User: The target is a bacterial DUF2750 domain-containing protein. How does the starting minibinder sit on it?

Target: MTNRKKEINSILSLKIEEIYLLSIKRIAEYEEVWILDDDGILTYGDEEQIYFPIWPEKIFAELNAINEWEAAQPYSIPLEEFLLDFIPNLIENNYFLSVFPRENAENFIVHPKDFARDINEYIDEYFGESYELTYL

Starting design: SSSKEDAGPSKKVMFAPFENLEKNGKTVTADEDGTINIKSPEGKNLDRLKMKTPEQNQKAKEYLEEYKKEKAQ

In silico complex, binder last:
């Protein structure tokens, strides 16, 4: 098994809280958020809420392009655009974020406002800067 | 498999974003396949949201059409 394959499998095996913290770190460091697109950004939901799935890296989004999502293509959104344009729309629409959904694991659901706060706090701590986010 | 996720969002869940978006000057439309388009007042496509299955997309489109009929009254 290659080192890259071992890393991927290790990440996929993380506990739900660890996967969220890793996602915050990598999204902040890479300055992009990955989604799946199939003539529109793929979302899902249940009787109570609508969920907007995101991933920190292309490979993890690609792993979810299966079954009903088989035709979806990975697409990245620059982090600044995500925080300034997407997050306000998600808040307005009462969408929740599904961060790093994985096959055969419980999904981490977070309010977009809380996600943005966590990202900004990480960026402030490690880079000494932050985005000016009016919705916080 | 989760039967809640298979059913998709309810009408009540979908009407709230339609109302909020239009109240804030955005335009909400659905393509023939039920993909939801959210546009700025200037007509710029802000994002496109697609449900997990064709059945869920069709429901979302029907909910948007019903929402618009109720608003027009």
């Amino acid at each position: 098994m290659t080192n890259r394959k071992k890393e991927i499998n290790s990440i996929l095996s993380l506990k739900i809280e660890e996967i969220y913290l890793l996602s915050i770190k990598r999204i902040a460091e890479y300055e992009e958020v990955w989604i799946l697109d199939d003539d529109g950004i793929l979302t899902y939901g249940d009787e109570e809420q609508i969920y907007f799935p995101i991933w920190p890296e292309k490979i993890f989004a690609e792993l979810n392009a299966i079954n009903e999502w088989e035709a979806a293509q990975p697409y990245s959104i620059p982090l600044e655009e995500f925080l300034l344009d997407f997050i306000p729309n998600l808040i307005e629409n009462n969408y929740f974020l599904s961060v790093f959904p994985r096959e055969n694991a419980e999904n981490f659901i977070v309010h977009p406002k809380d996600f943005a706060r966590d990202i900004n706090e990480y960026i402030d701590e490690y880079f000494g800067e932050s985005y000016e986010l009016t919705y916080l | 498999s989760s039967s809640k996720e298979d059913a998709g969002p309810s009408k009540k869940v979908m009407f709230a974003p339609f109302e909020n978006l239009e109240k804030n000057g955005k335009t909400v439309t659905a393509d023939e396949d039920g993909t939801i388009n959210i546009k700025s007042p200037e007509g710029k496509n802000l994002d496109r949201l697609k449900m997990k299955t064709p059945e869920q997309n069709q429901k979302a489109k029907e909910y948007l059409e019903e929402y618009k009929k109720e608003k027009a009254q």

Expert: All structures and binding outcomes here are computed predictions, not measurements. The binder's third strand pairs with a target strand, through backbone hydrogen bonds from Arg48 to target Ile41 and from Lys50 to target Thr43. The binder's first helix rests against target Glu48, Ile50, Glu92 and Asn93. This design is the first baseline, and a variant replaces the baseline only by improving on it.

User: What happens with Ile38Leu and Lys50Tyr in the binder?

Expert: Ile38, in the second strand, has no consistent partner on the target, while Lys50 forms a salt bridge with target Asp38 besides its backbone bond. Predicted binding is greatly reduced. The variant cannot be placed reliably, so there are no new contacts to interpret and neither mutation can be singled out.

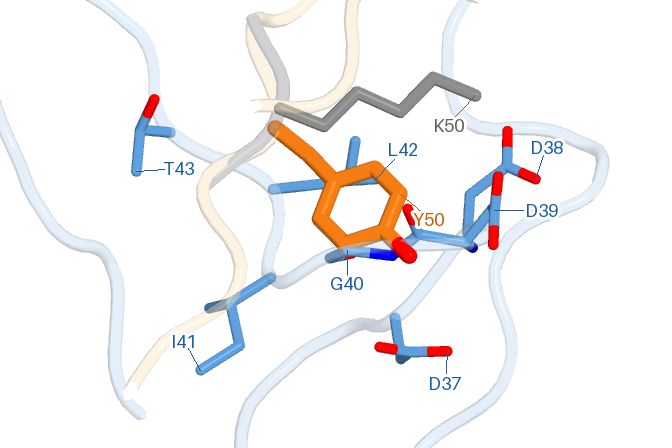
Lys50Tyr near target Asp38 and Thr43, with the variant overlaid on the baseline pose, the old side chain gray, the new one orange and target residues blue. Throughout, dashed lines are the polar contacts of just the one model drawn; the text goes by what most predictions agree on, which may be fewer bonds.

User: What about Leu49Ile?

Expert: Leu49, in the pairing strand, lies against target Thr43. The modelled interface improves, and this variant becomes the baseline. Ile49 lightly brushes target Thr43, Tyr44, Ile50 and Tyr95, and binder Arg48 gains a hydrogen bond from its backbone to target Thr43. Isoleucine may suit the strand by adding beta-branching while keeping leucine's hydrophobic bulk.

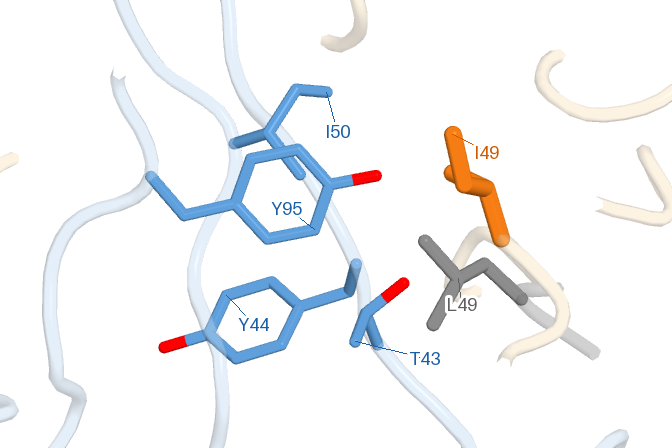
Leu49Ile among target Thr43, Tyr44, Ile50 and Tyr95, with the old binder overlaid on the new pose.

User: How do Asn24Tyr and Leu46Met fare?

Expert: Asn24, in the first helix, touches target Glu92 and hydrogen-bonds to target Asn93. Leu46 pairs its backbone with target Ile41. The calculation strongly disfavors this variant. Met46 keeps the pairing, but Tyr24 bonds to target Glu92 in place of Asn93, and binder Asp47 loses its contacts with target Ile41 and Thr43. Either substitution might disturb how the strand sits.

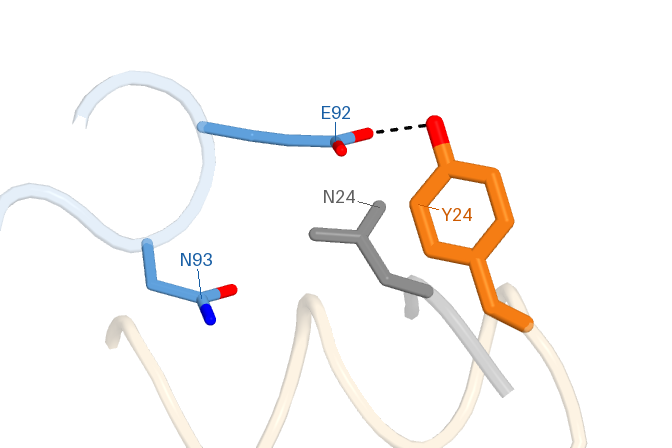
Asn24Tyr beside target Glu92 and Asn93.

User: And Pro9Val with Leu46Pro?

Expert: Pro9, in the loop before the first helix, grazes target Asp46 and Glu47, and Leu46 has its backbone bond to target Ile41. The modelled interface deteriorates sharply. Val9 makes no lasting contact, and although Pro46 retains a backbone bond, neighboring Asn45 loses its hydrogen bonds to target Asp39. Proline's ring may distort the entry to the strand, though its effect is not isolated.

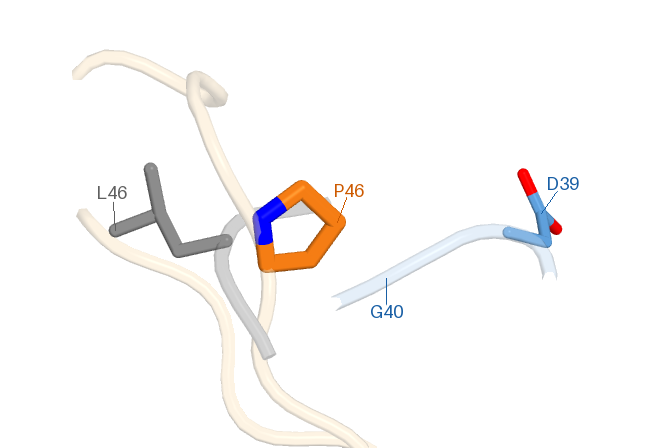
Leu46Pro near target Asp39 and Gly40.

User: What do Lys4Asp and Asp47Ser do?

Expert: Lys4, near the binder's N-terminus, only skims target Asp46. Asp47, in the pairing strand, sits against target Ile41 and Thr43 and hydrogen-bonds to target Thr43 and Tyr95. The pair is expected to reduce affinity. Asp4 finds no regular partner, and Ser47 keeps only the contact with target Ile41. Serine may be too short to reach the others, and Asp4 may be repelled by the acidic target loop.

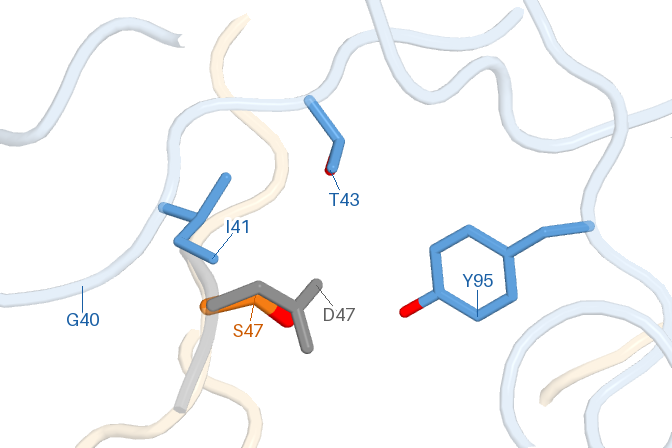
Asp47Ser with target Ile41, Thr43 and Tyr95.

User: What about Asp47Met alone?

Expert: This removes the same aspartate, with its bonds to target Thr43 and Tyr95. Predicted binding is reduced. Met47 lies against target Thr43, Phe52 and Tyr95 without those bonds. In the binder's helix, Pro17 loses target Ile50 and Asn24 loses its bond to target Asn93, so the cost may partly reflect a shift of the helix.

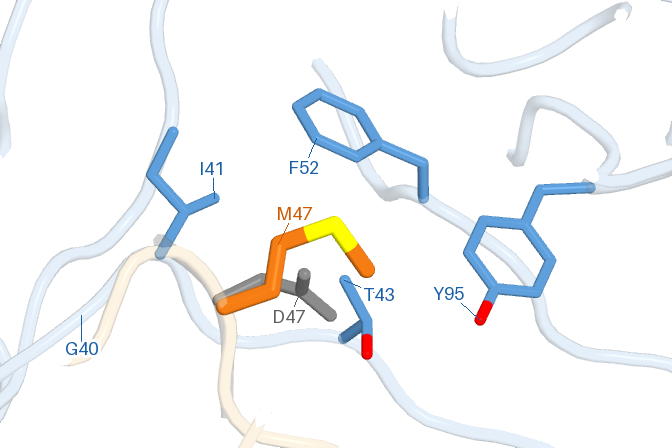
Asp47Met with target Thr43, Phe52 and Tyr95.

User: How about Ser3Leu and Met51Phe?

Expert: Ser3 makes no sustained contact, and Met51, just past the pairing strand, rests on target Gly45. This combination is expected to reduce affinity substantially. Leu3 remains unengaged and Phe51 still meets target Gly45, but binder Asp47 loses its hold on target Ile41 and Thr43. The rigid ring might displace the strand, although the two mutations cannot be separated.

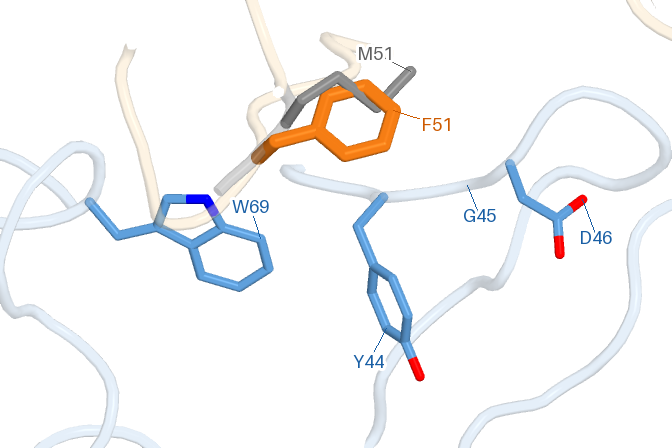
Met51Phe near target Tyr44, Gly45 and Trp69.

User: What comes of Leu46Asp with Asp47Ile?

Expert: Both original residues contact target Ile41, Leu46 through its backbone, and Asp47 also bonds to target Thr43 and Tyr95. The variant is disfavored by the calculation. Asp46 keeps the backbone pairing, while Ile47 touches target Thr43 and Tyr95 without hydrogen bonds. Binder Asn45 loses its bonds to target Asp39, and binder Arg48 its salt bridge to target Asp38. A negative charge at position 46 may sit poorly near that acidic loop.

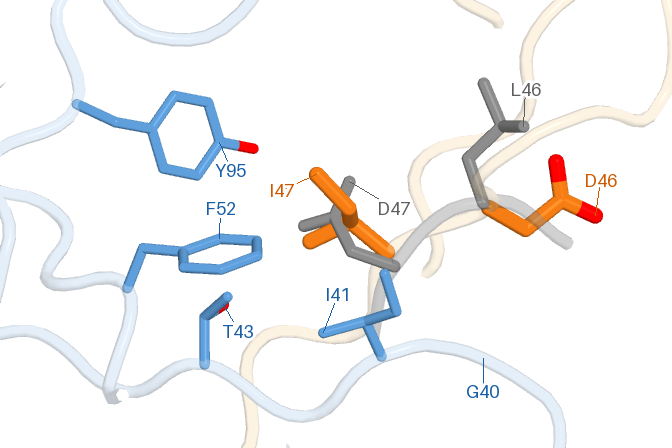
Leu46Asp and Asp47Ile near target Ile41, Thr43 and Tyr95.

User: And Pro17His with Thr53Ser?

Expert: Pro17, in the first helix, leans on target Ile50, and the loop residue Thr53 just reaches target Glu68. Predicted binding is improved, and both mutations join the baseline. His17 keeps target Ile50 and adds packing and a hydrogen bond with target Tyr95, while Ser53 behaves much as threonine does. Binder Pro9 also settles against target Gly45, Asp46 and Ile50. Histidine's reach and the removal of a helical proline are plausible reasons, but neither mutation is tested alone.

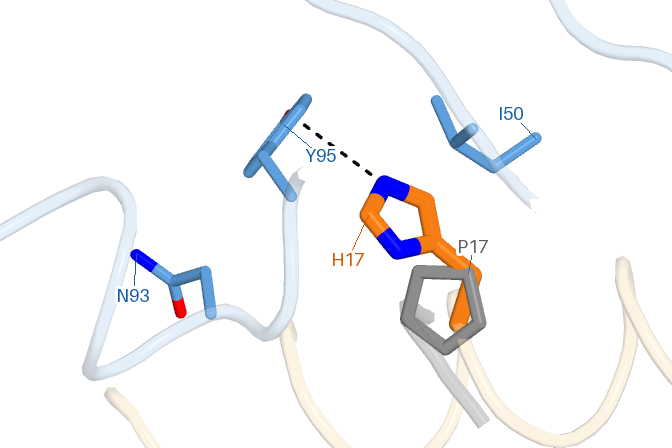
Pro17His with target Ile50, Asn93 and Tyr95.

User: What is the effect of Asn45Asp and Ile49Val?

Expert: Asn45, just before the pairing strand, hydrogen-bonds to the backbone and side chain of target Asp39. Ile49 now rests against target Tyr44. The modelled interface deteriorates markedly. Asp45 disengages, Val49 contacts target Thr43 instead, and binder Gly8 loses its backbone bond to target Glu47. Repulsion between the aspartates and valine's smaller size could both contribute.

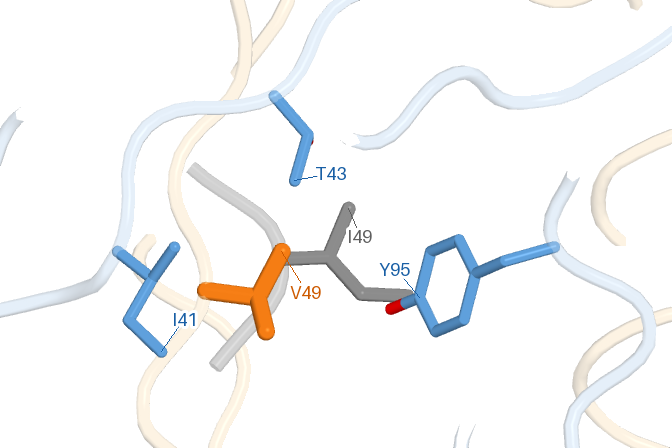
Ile49Val near target Ile41, Thr43 and Tyr95, with the old binder overlaid on the new pose.

User: What does Asp47Met do on this baseline?

Expert: Asp47 still touches target Ile41 and bonds to target Thr43 and Tyr95. Predicted binding is essentially unchanged, so aspartate stays. Met47 again meets target Thr43, Phe52 and Tyr95, but this time the helix keeps its contacts. Hydrophobic packing may be able to offset the lost hydrogen bonds when the helix stays seated, which shows how a mutation's effect can depend on its background.

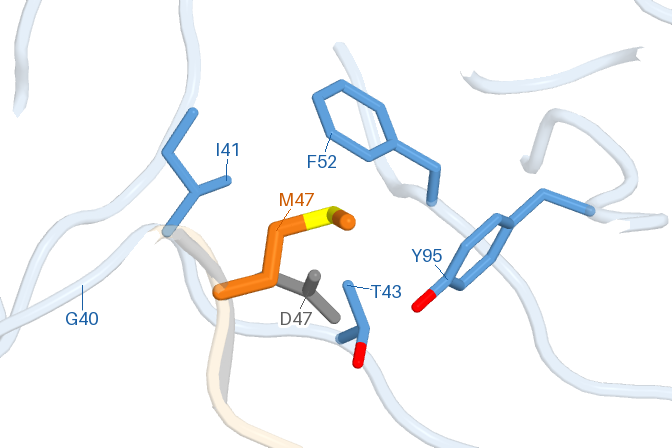
Asp47Met beside target Ile41, Thr43, Phe52 and Tyr95.

User: And Ile49Gln?

Expert: Ile49 lies against target Tyr44, and replacing it with glutamine is strongly disfavored by the calculation. Gln49 hydrogen-bonds to target Tyr95 but leaves Tyr44. Binder Leu46 loses its backbone pairing with target Ile41, and binder Asn45 loses a bond to target Asp39. A new polar contact seems a poor trade for a hydrophobic side chain that helps seat the strand.

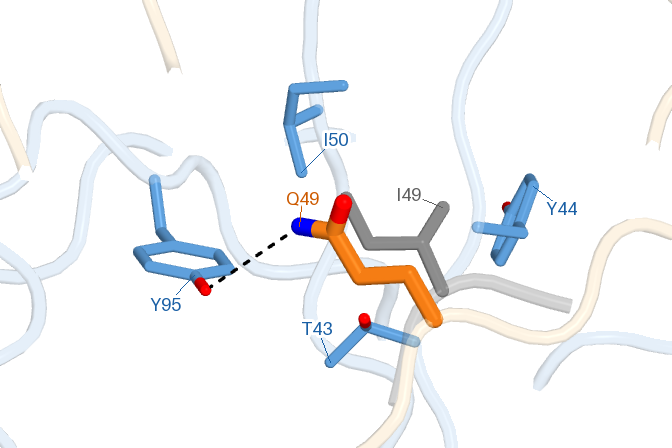
Ile49Gln among target Thr43, Tyr44, Ile50 and Tyr95.

User: How does Pro9Thr fare?

Expert: Pro9 nestles against target Gly45, Asp46 and Ile50. The calculation has no clear preference, and the baseline keeps proline. Thr9 exchanges that packing for a hydrogen bond to the backbone of target Asp46, apparently a roughly even trade.

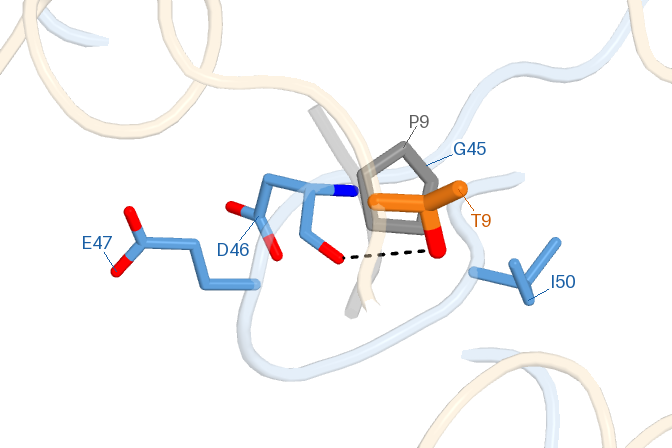
Pro9Thr near target Gly45, Asp46 and Ile50.

User: What about Arg48Tyr with Met51Gln?

Expert: Besides pairing with target Ile41 and Thr43, Arg48 forms a salt bridge to target Asp38, bonds to its backbone and touches target Asp39 and Gly40. Met51 now rests on target Tyr44. The pair is expected to enhance affinity and becomes part of the baseline. Tyr48 keeps the pairing and lies across target Asp38, Gly40, Ile41 and Leu42. Gln51 keeps target Tyr44 and adds a hydrogen bond to the backbone of target Gly45. The ring's packing may make up for the salt bridge while the amide adds an anchor, though their shares are unknown.

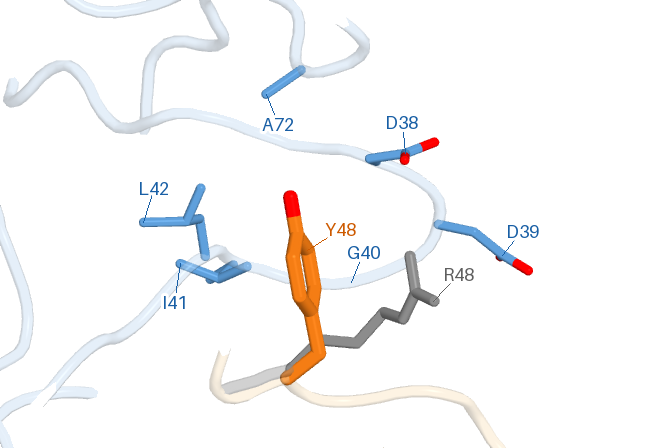
Arg48Tyr with target Asp38, Gly40, Ile41 and Leu42.

User: What happens with Leu46Val?

Expert: Leu46 meets the target only through its backbone bond to Ile41. The modelled interface holds steady, and leucine is retained. Val46 makes the same bond, probably because a modest hydrophobic swap leaves the backbone undisturbed.

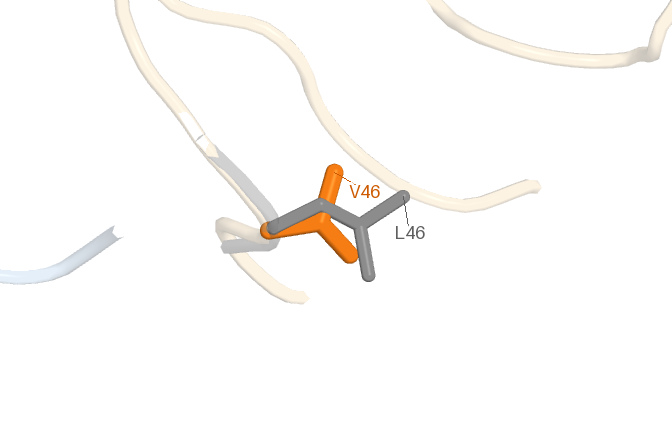
Leu46Val, with no target residue near enough to be drawn.

User: How about Lys4Met and Tyr48Gln?

Expert: Lys4 now has a glancing contact with target Glu47, and Tyr48 covers target Asp38, Gly40, Ile41 and Leu42. Predicted binding is reduced, even though Met4 reaches target Tyr44 and Trp69. Gln48 keeps the pairing and bonds to the backbone of target Asp38, but its packing shrinks to target Leu42, and binder Ile49 loses target Tyr44. Glutamine may fall short because it has neither tyrosine's ring nor arginine's charge, though Met4 could also be responsible.

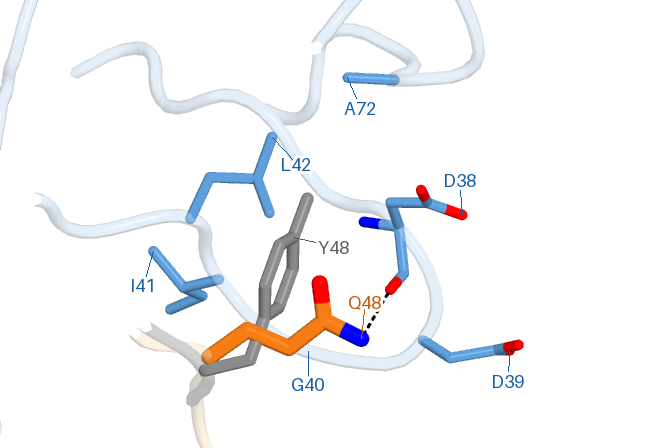
Tyr48Gln near target Asp38, Gly40, Ile41 and Leu42.

User: And Gly8Leu with Leu46Phe?

Expert: Both original residues make backbone bonds, Gly8 to target Glu47 and Leu46 to target Ile41. The calculation heavily disfavors the variant and gives it no dependable placement, so contacts cannot explain the result. The loop may need glycine's flexibility, or phenylalanine may be too bulky.

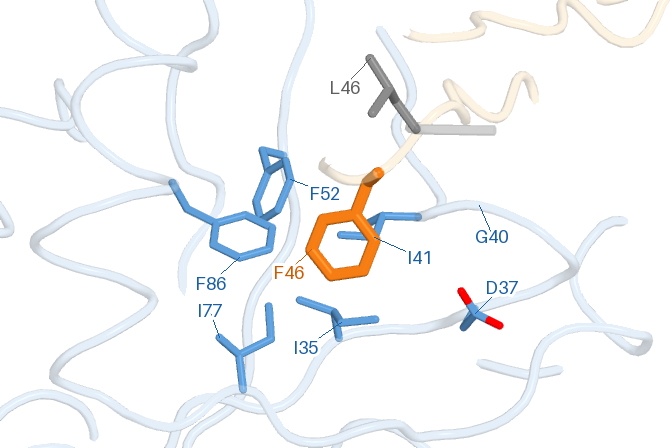
Leu46Phe near target Ile35, Ile41 and Phe52, with the variant overlaid on the baseline pose.

User: What do Tyr48Arg and Gln51Glu do?

Expert: Tyr48 spans target Asp38, Gly40, Ile41 and Leu42, while Gln51 touches target Tyr44 and bonds to the backbone of target Gly45. Predicted binding is about the same, so the baseline stands. Arg48 recovers the salt bridge to target Asp38, and Glu51 reproduces glutamine's contacts. This suggests that either tyrosine or arginine can serve at position 48, and that the bond from position 51 may underlie the earlier gain, although no variant isolates it.

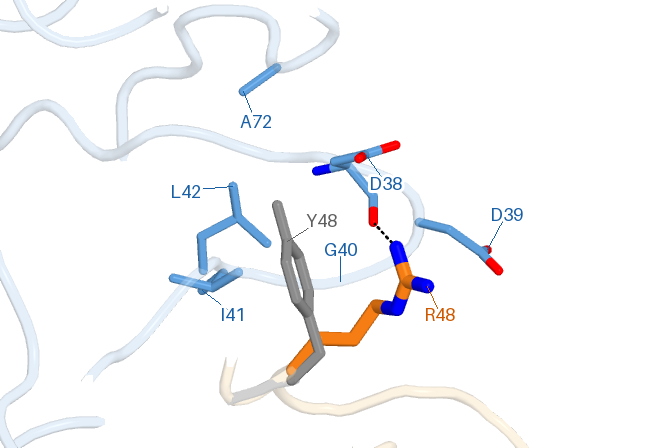
Tyr48Arg beside target Asp38, Asp39 and Gly40.

User: Which design comes out best overall?

Expert: It carries Pro17His, Arg48Tyr, Leu49Ile, Met51Gln and Thr53Ser. Its predicted binding is greatly improved over the start, and its interface is modelled with confidence.

Final design: SSSKEDAGPSKKVMFAHFENLEKNGKTVTADEDGTINIKSPEGKNLDYIKQKSPEQNQKAKEYLEEYKKEKAQ

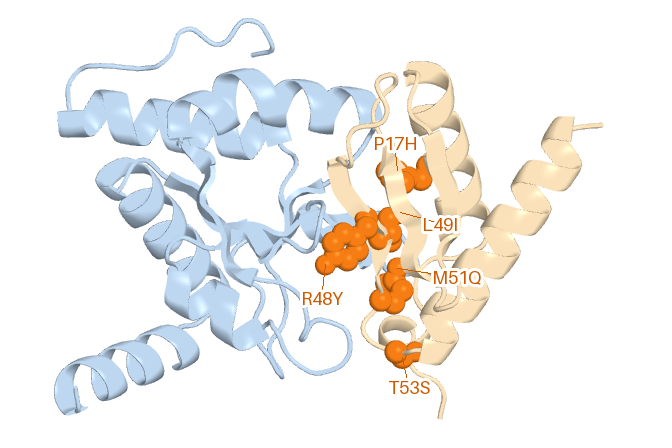
The whole final complex, with the target pale blue, the binder pale orange and side chains that differ from the start as orange spheres.

User: What does this target want from a binder?

Expert: The predictions favor a strand, binder residues 46 to 50, whose backbone pairs with target Ile41 and Thr43. Along it, they prefer isoleucine at 49, against target Tyr44, and accept tyrosine or arginine at 48, beside target Asp38. Aspartate at 47 bonds to target Tyr95, and methionine at best matches it. At the strand's ends, the favored designs have hydrogen-bonding side chains: Asn45 for target Asp39, and glutamine or glutamate at 51 for the backbone of target Gly45.

The binder's helix supplies a second grip, with His17 on target Ile50 and Tyr95, and Asn24 on target Glu92 and Asn93. In the preceding loop, Gly8 bonds to the backbone of target Glu47, and either proline or threonine suits position 9.

The clearest thing to avoid is glutamine at binder position 49. With less certainty, since these come in paired mutations, the predictions also disfavor added negative charge at 45 or 46, proline at 46, serine at 47, and aromatic rings at 24, 46, 50 or 51. They tend to reward a new contact only when the strand and helix keep their places.